Student: What surface does this minibinder cover on its target, a porin family protein from Flavobacteriaceae?

The target sequence is MELTGKIGKSSFRYYVSGHPSSSLNSINFGINGDYYLNKTWSIQTGLLYQKMGGTTYNSEFKIDYVNIPFNMNWHFGKTKKWNLNFGIIQSFRTNNSMAQNILGATIKNTQTAINLGLGYRIKINNTIGILLDYQFLSGMNNVDKDEIYSIKNKGGNINLGTIIKI

The starting binder, 83 residues long, is SLKKKIILIMNIGMYYFVIFLKYLATEERKEVKELIDNFDGGKGQEYYNFLKEEHFGNTIAEKVFSPIIIAAYEDVLDLKKEL

This is the structural model for those sequences.
Amino acid sequence: MELTGKIGKSSFRYYVSGHPSSSLNSINFGINGDYYLNKTWSIQTGLLYQKMGGTTYNSEFKIDYVNIPFNMNWHFGKTKKWNLNFGIIQSFRTNNSMAQNILGATIKNTQTAINLGLGYRIKINNTIGILLDYQFLSGMNNVDKDEIYSIKNKGGNINLGTIIKI
Amino acid sequence: SLKKKIILIMNIGMYYFVIFLKYLATEERKEVKELIDNFDGGKGQEYYNFLKEEHFGNTIAEKVFSPIIIAAYEDVLDLKKEL
């Protein structure tokens, strides 16, 4: 079993009926856990703080989420230093839905997203490693609570992490 | 055992999935598709040898996915040896 603490740069946009905003740049961070089924496959979950949303002229529209991923993680190569992970992220909004609304919309408390990530692992010793990864996230549901608009988040993270083998 | 056979099937699936990702990402999709179609299935070794000679393609995406395809193929071969 492995625990990974990671932090990184995020770039997200919201889409109104498929039309993108400008990007919102932010910081994401959190902890992942990987439970190995064998040498090549693990089940991954975690608890991560993630801002999504986007920008328009001089205005930022932020949706703060706590993300819980449910991923399969494929470790490949001779030394298993590469990984490709994929699955579903359940997001729980933590900021005030009225304070940072997109188009005056009230934002739902939850979001379901799909994700696909590619990671590279550097072994430091038998207990500690370093992770560099890129995660692509695409929201699946409309986050407009009143459903006046169709609003979805899409973006990605570049993260650096520390892996601790338990 | 059954577990090893399931893991082998999953790794074969990932091999083809990464080829599909490379196909989607390429600006020269017709040429990549034709190469994959000609080497698919029993021609996997020929495609592997082609990629081992560093014929990765011209885009960043192709240069990222081609080594992953190499690693996936090698992992499938190793799993087959364990059966």

Tutor: It covers an aromatic patch of beta strands and a neighboring loop. Every structure and outcome here is a computed prediction, with nothing measured at the bench.

On the binder's first helix, M10 rests on target W41, M14 lies against target W41, W74 and F86, and V18 meets target W74, to which N11 hydrogen-bonds. On its second helix, I68, A71 and A72 together cover target W74, F76 and L118. Binder D75 hydrogen-bonds to the backbone of target G77 and forms a salt bridge with target K80.

Student: What do I7T and E28K do? I7 grazes target N38, T40 and W41, while E28 has no lasting contact.

Tutor: Computed binding goes up, and both edits enter the running best. T7 hydrogen-bonds to target N38, and binder N11 switches its hydrogen bond from target W74 to W41. K28 finds no partner, so a small hydroxyl suiting this polar edge is the likelier explanation, though the edits aren't separated.

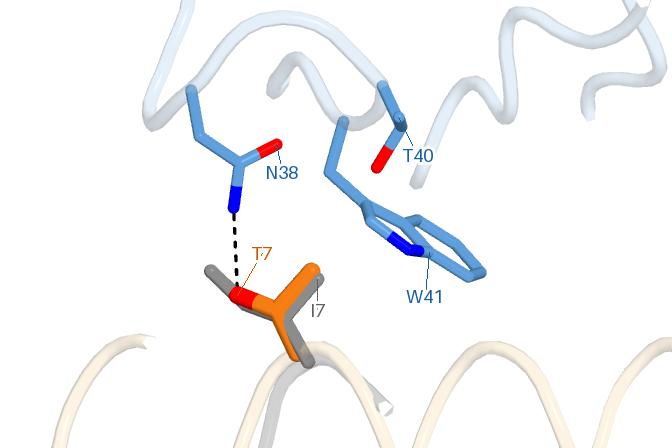
I7T beside target N38, T40 and W41, with the old side chain gray, the new one orange and target residues blue. These views use one predicted model apiece and draw its polar contacts as dashes; a bond that most other predictions lack is treated as absent in the text.

Student: And F17Y, V18I, A71I and A72Y? F17 brushes target L116, V18 and A72 lie against target W74, and A71 meets target F76.

Tutor: This design is predicted to bind far worse than the running best, and it has no reliable placement. Tyrosine may be too bulky where alanine sits against a tryptophan, but any of the edits could contribute.

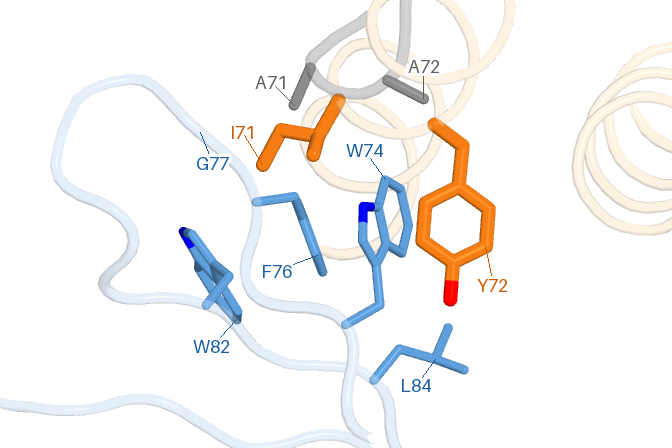
A72Y and A71I, overlaid on the earlier pose, near target W74, F76 and W82.

Student: What about M10V with N11M? M10 leans on target W41, and N11 hydrogen-bonds to it.

Tutor: Computed binding goes down sharply, leaving the new contacts uncertain. Valine has less reach than methionine, and M11 lacks asparagine's amide, so both holds on that tryptophan may suffer.

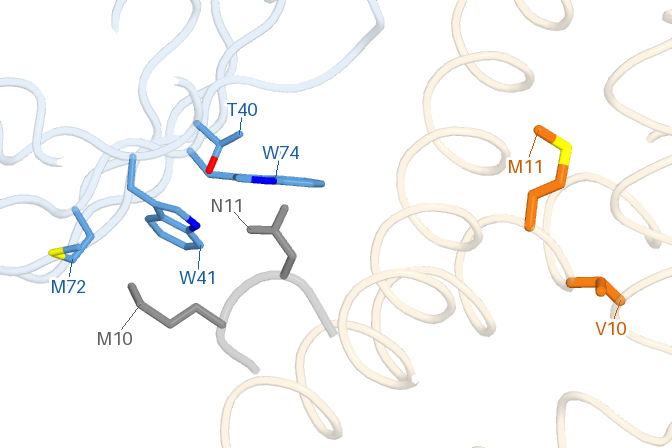
M10V and N11M on the earlier pose, with target W41, M72 and W74.

Student: Suppose N11I comes with D75S, changing the partners of target W41 and of target G77 and K80?

Tutor: The pair scores far below the running best. No dependable complex emerges, but isoleucine's side chain cannot hydrogen-bond and serine has no charge, which could loosen both helices at once.

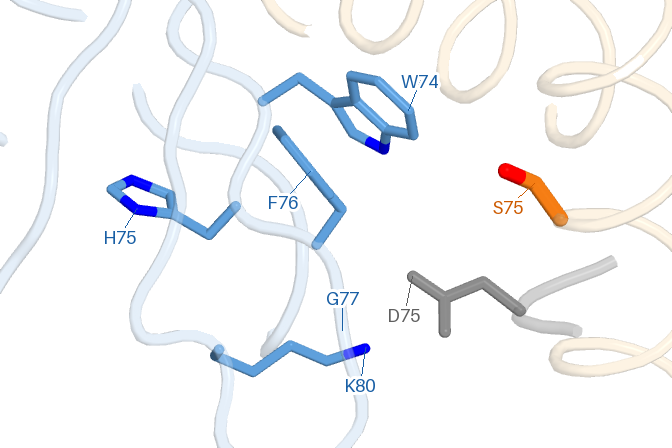
D75S, placed on the earlier pose, beside target F76, G77 and K80.

Student: How does N11M fare with D78E? N11 bonds to target W41, whereas D78, on the second helix, has no regular partner.

Tutor: It is predicted to diminish binding greatly, with no clear docking position. I suspect the loss of the small polar residue at the interface, although D78E cannot be cleared.

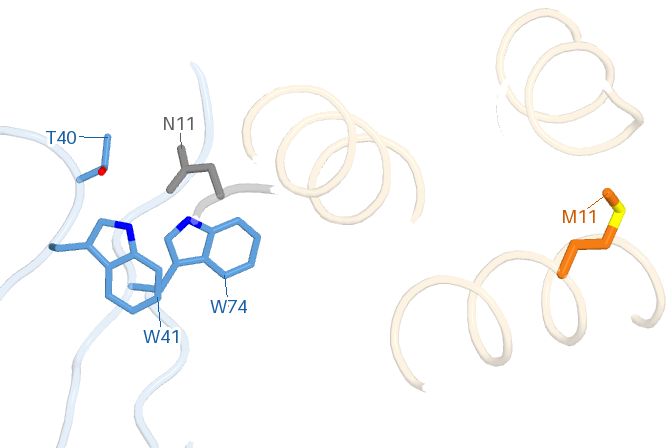
N11M superimposed on the earlier pose, near target T40, W41 and W74.

Student: F17W and E74D alter residues that only skim target L116 and K78, respectively. What happens?

Tutor: The design is predicted to bind much worse, and its placement is unresolved. Such light contacts don't explain the drop, though tryptophan's larger ring might be hard to accommodate.

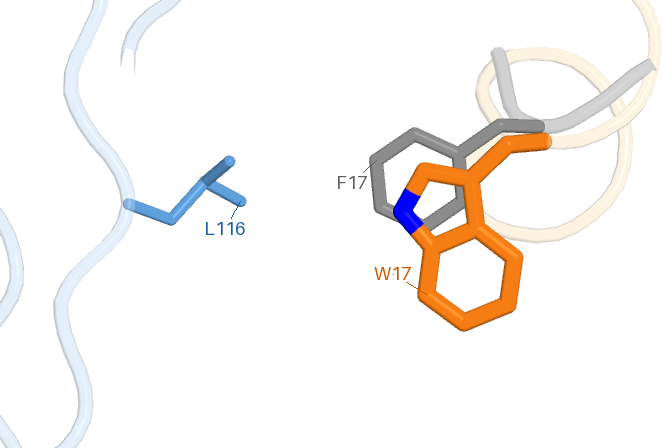
F17W on the earlier pose, next to target L116.

Student: What of D75E and D78E? D75 holds target G77 and K80, and D78 holds nothing consistently.

Tutor: Computed binding falls a long way, and the modelled contacts can't be trusted. Both edits preserve charge, so geometry may matter: an extra methylene at binder position 75 could carry the carboxylate past the loop's backbone.

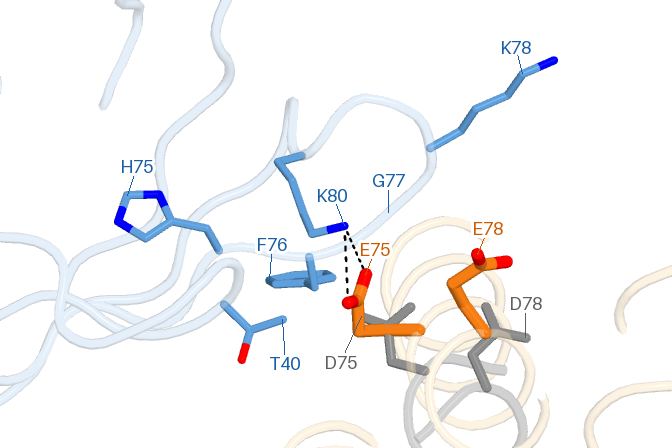
D75E and D78E with target G77, K78 and K80.

Student: Take N11R, M14Q, E74D and D75P. N11 bonds to target W41, M14 sits among the target's aromatics, and E74 and D75 face its K78 and K80 loop.

Tutor: Together they score well below the running best, without a convincing pose. Glutamine brings a polar group into a greasy patch, arginine adds bulk and charge, and proline removes a carboxylate while straining the helix. Any of these might be responsible.

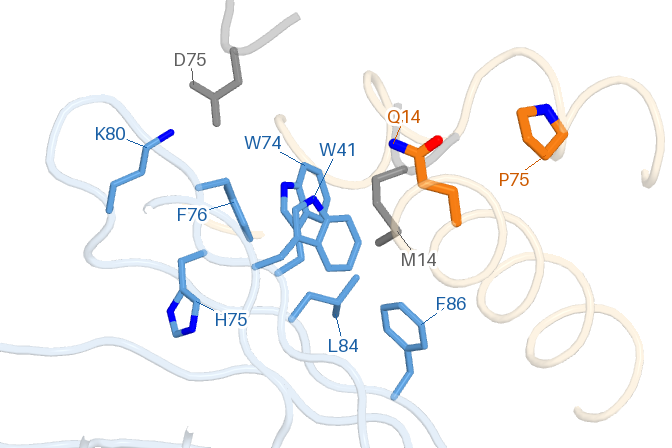
M14Q and D75P among target W41, W74, K80 and F86.

Student: And T7E, N11L, E31K and K81A? T7 and N11 bond to target N38 and W41; the other two lack stable contacts.

Tutor: This one is predicted to bind worse. Its arrangement on the target is uncertain, so I can only infer that disturbing both hydrogen bonds on the first helix has a cost.

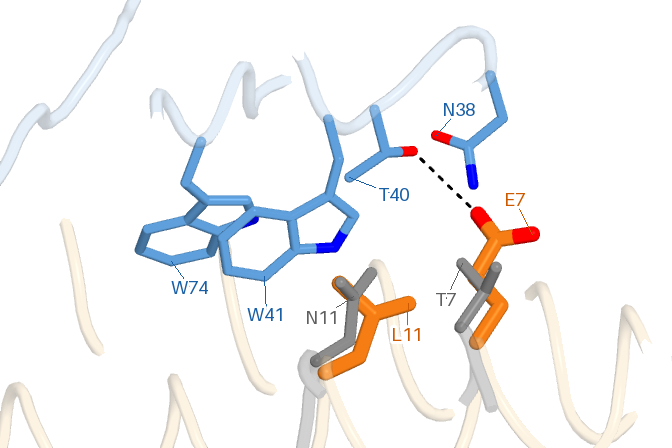
N11L and T7E near target N38, T40 and W41.

Student: What if M10, which lies on target W41, changes through M10F, along with D78E at that unengaged position?

Tutor: Computed binding drops steeply, and no trustworthy interface remains. A rigid ring may fit the tryptophan less well than flexible methionine does. D78E is again a possible contributor.

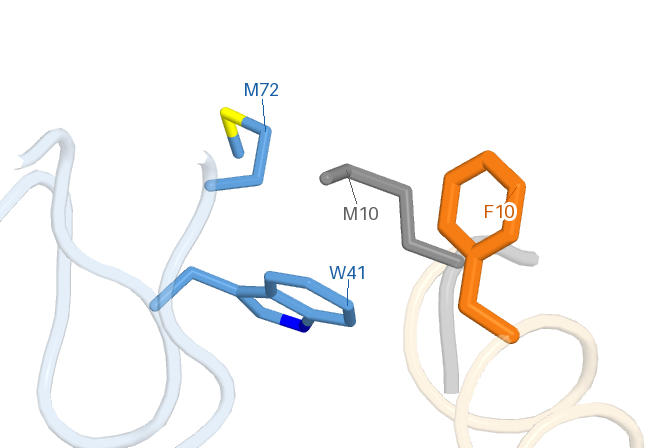
M10F beside target W41 and M72.

Student: How about M10A, F17Y, V18I and D75N? In order, the old residues meet target W41, L116 lightly, W74, and the G77 and K80 loop.

Tutor: They are predicted to diminish binding severely. With no settled pose, the reasons are guesses: alanine gives up most of methionine's packing surface, and asparagine keeps aspartate's shape but cannot form a salt bridge.

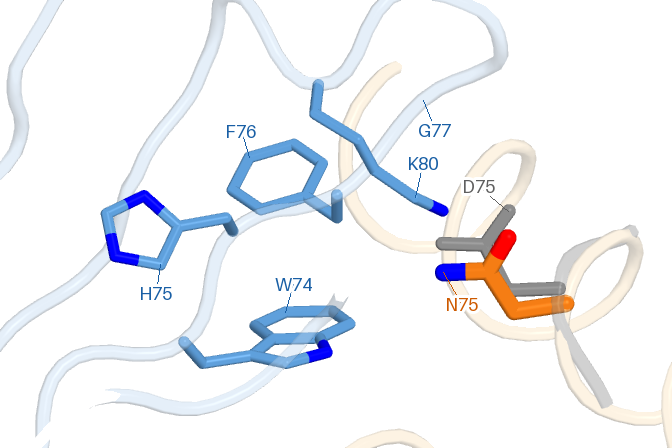
D75N overlaid on the earlier pose, facing target G77 and K80.

Student: Consider M14V, L21V, A72V and D75I. M14 spans the target's aromatics, L21 grazes target L116, A72 meets target W74, and D75 pairs with target K80.

Tutor: The design scores far below the running best and cannot be placed with confidence. All the new side chains are beta-branched, which helices tend to disfavor, and V14 is probably too short to span the rings.

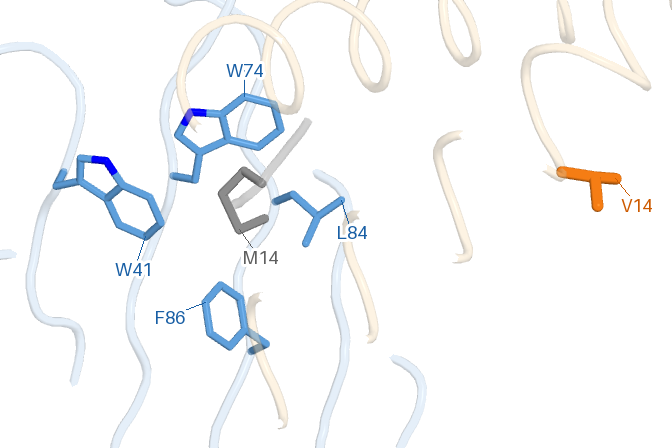
M14V on the earlier pose, amid target W41, W74, L84 and F86.

Student: What follows from F17Q, L21D, A72K and D75N? F17 and L21 brush target L116, A72 rests on target W74, and D75 grips the target loop.

Tutor: Predicted binding is much worse, with no credible docking. Polar and charged groups would face hydrophobic strand residues, where shedding water is likely to be costly, and the charge that pairs with target K80 is gone.

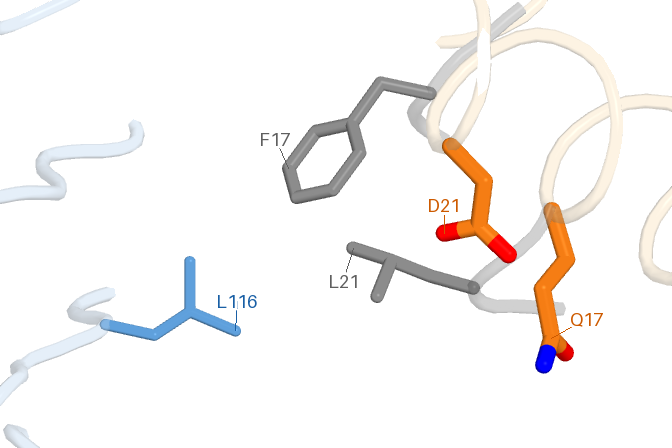
L21D and F17Q, set on the earlier pose, by target L116.

Student: What about V32T, G57K, N58L and A71V? Only A71 has a steady contact, with target F76.

Tutor: Computed binding goes up greatly, and all four edits join the running best. V71 still lies on target F76. Elsewhere on the second helix, E46 gains a hydrogen bond to target S22, Y47 settles on target P20, and F50 on target R13.

Valine may cover the ring more fully, while replacing glycine may steady the helix. T32, K57 and L58 make no lasting target contact, so any effect of theirs is probably indirect, and no single edit can take the credit.

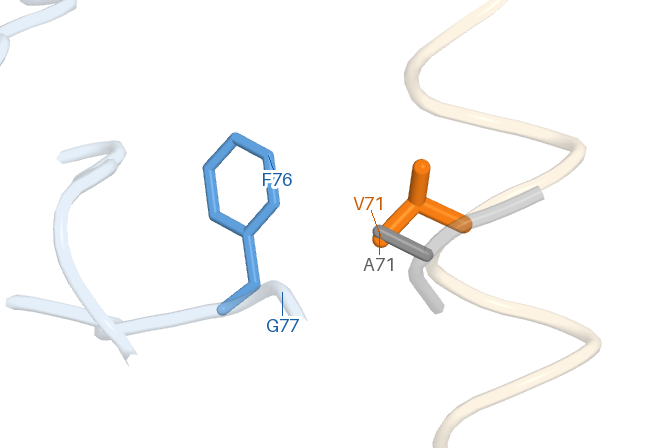
A71V next to target F76 and G77.

Student: From there, what do L21P, K43L, I68P and D75G do? L21 now rests on target L116, and K43, in the binder's loop, skims target H19. I68 covers target F76 and L118, and D75 still holds target G77 and K80.

Tutor: They score far below the new running best, and the binder's position becomes unclear. A proline in each helix, plus a glycine, could disrupt the fold as well as remove contacts.

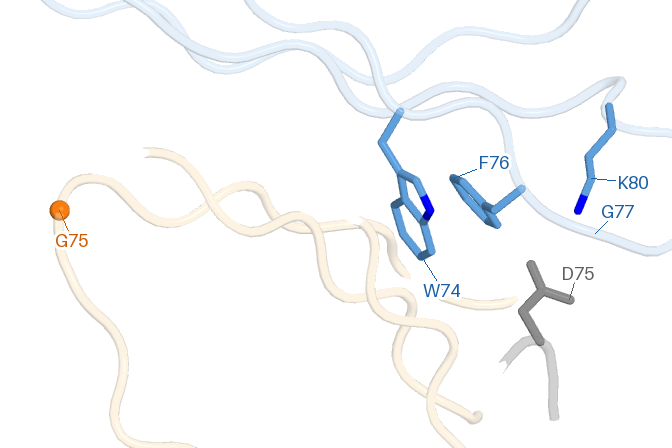
D75G mapped onto the earlier pose, near target F76, G77 and K80.

Student: And T7E with V18L? T7 bonds to target N38, and V18 at this point only grazes target W74 and L84.

Tutor: Computed binding is about level, so the running best stands. E7 hydrogen-bonds to target T40 instead, L18 presses against target W74, and binder N11 loses its bond to target W41. Gains and losses may cancel, and that bond appears dispensable in this setting.

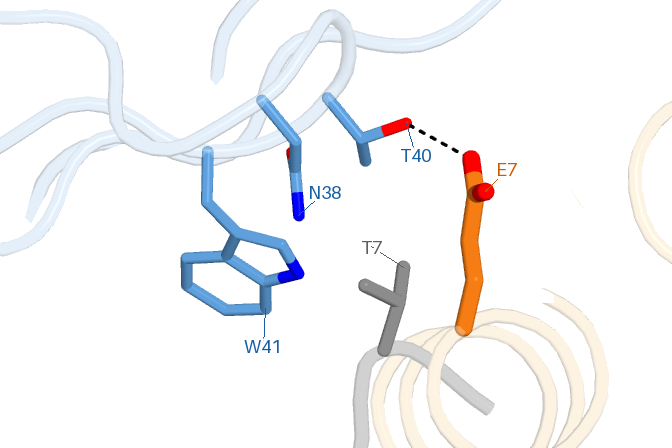
T7E alongside target N38, T40 and W41.

Student: What happens with E53D and A72L? E53 forms a salt bridge with target R13, and A72 sits on target W74.

Tutor: The design is predicted to bind far worse. D53 keeps the salt bridge, and L72 touches both target W74 and F76. Yet binder T7 and N11 lose their hydrogen bonds, and M14 loses target F86. Leucine may wedge the first helix away, though the shorter aspartate could also shift the binder.

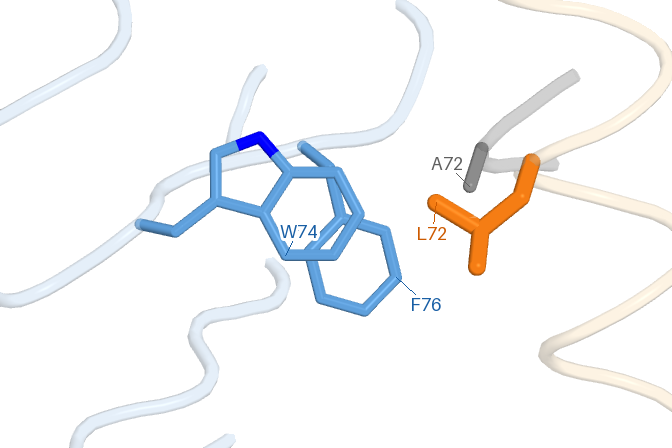
A72L with target W74 and F76.

Student: How do M14W, F17L, F65R and I68V fare? M14 contacts target W41, W74 and F86, and F17 now shares that F86. F65 brushes target L116, and I68 lies across target F76 and L118.

Tutor: Computed binding goes down heavily, with no pose firm enough to interpret. Tryptophan may crowd the aromatic patch, leucine and valine offer less surface, and arginine puts a charge near a target leucine.

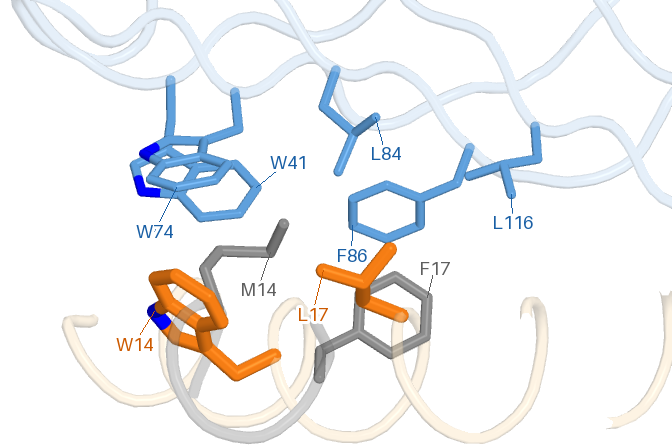
M14W and F17L near target W41, W74, F86 and L116.

Student: Which design is best overall?

Tutor: The one carrying I7T, E28K, V32T, G57K, N58L and A71V. It is predicted to bind far better than the start, with a confidently modelled interface.

Its sequence is SLKKKITLIMNIGMYYFVIFLKYLATEKRKETKELIDNFDGGKGQEYYNFLKEEHFKLTIAEKVFSPIIIVAYEDVLDLKKEL

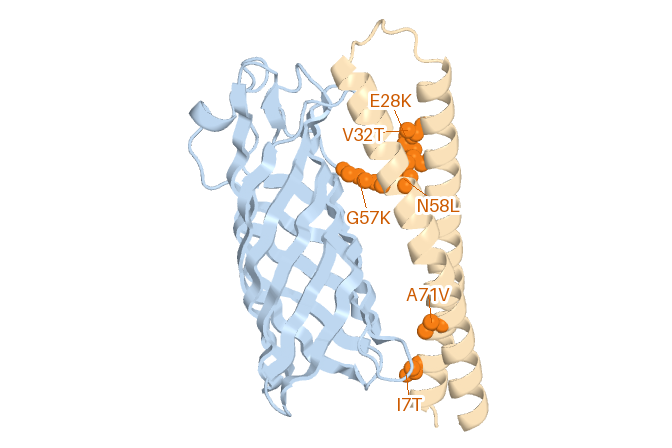
The whole final complex, with the target pale blue, the binder pale orange and side chains that differ from the start as orange spheres.

Student: So what does this target want from a binder?

Tutor: The predictions favor closely fitted hydrophobic side chains over target W41, W74, F76 and F86 and the nearby leucines. On the binder, that means flexible methionines at 10 and 14, supported by F17, L21, I68 and V71, with a small alanine at 72.

Around that core they favor matched polar partners: binder T7 for target N38, N11 for target W41, E53 for target R13, and aspartate at 75 for target G77 and K80. Binder E46, Y47 and F50 extend the interface over target S22, P20, R13 and Y15. Binder positions 7 and 18 show some latitude, accepting glutamate and leucine together.

The predictions lean against enlarging binder A72, replacing M10, N11, M14, F17 or D75, putting charges against the hydrophobic strands, and placing prolines in the helices. Because the edits always come in groups, each of these preferences is an inference from combinations.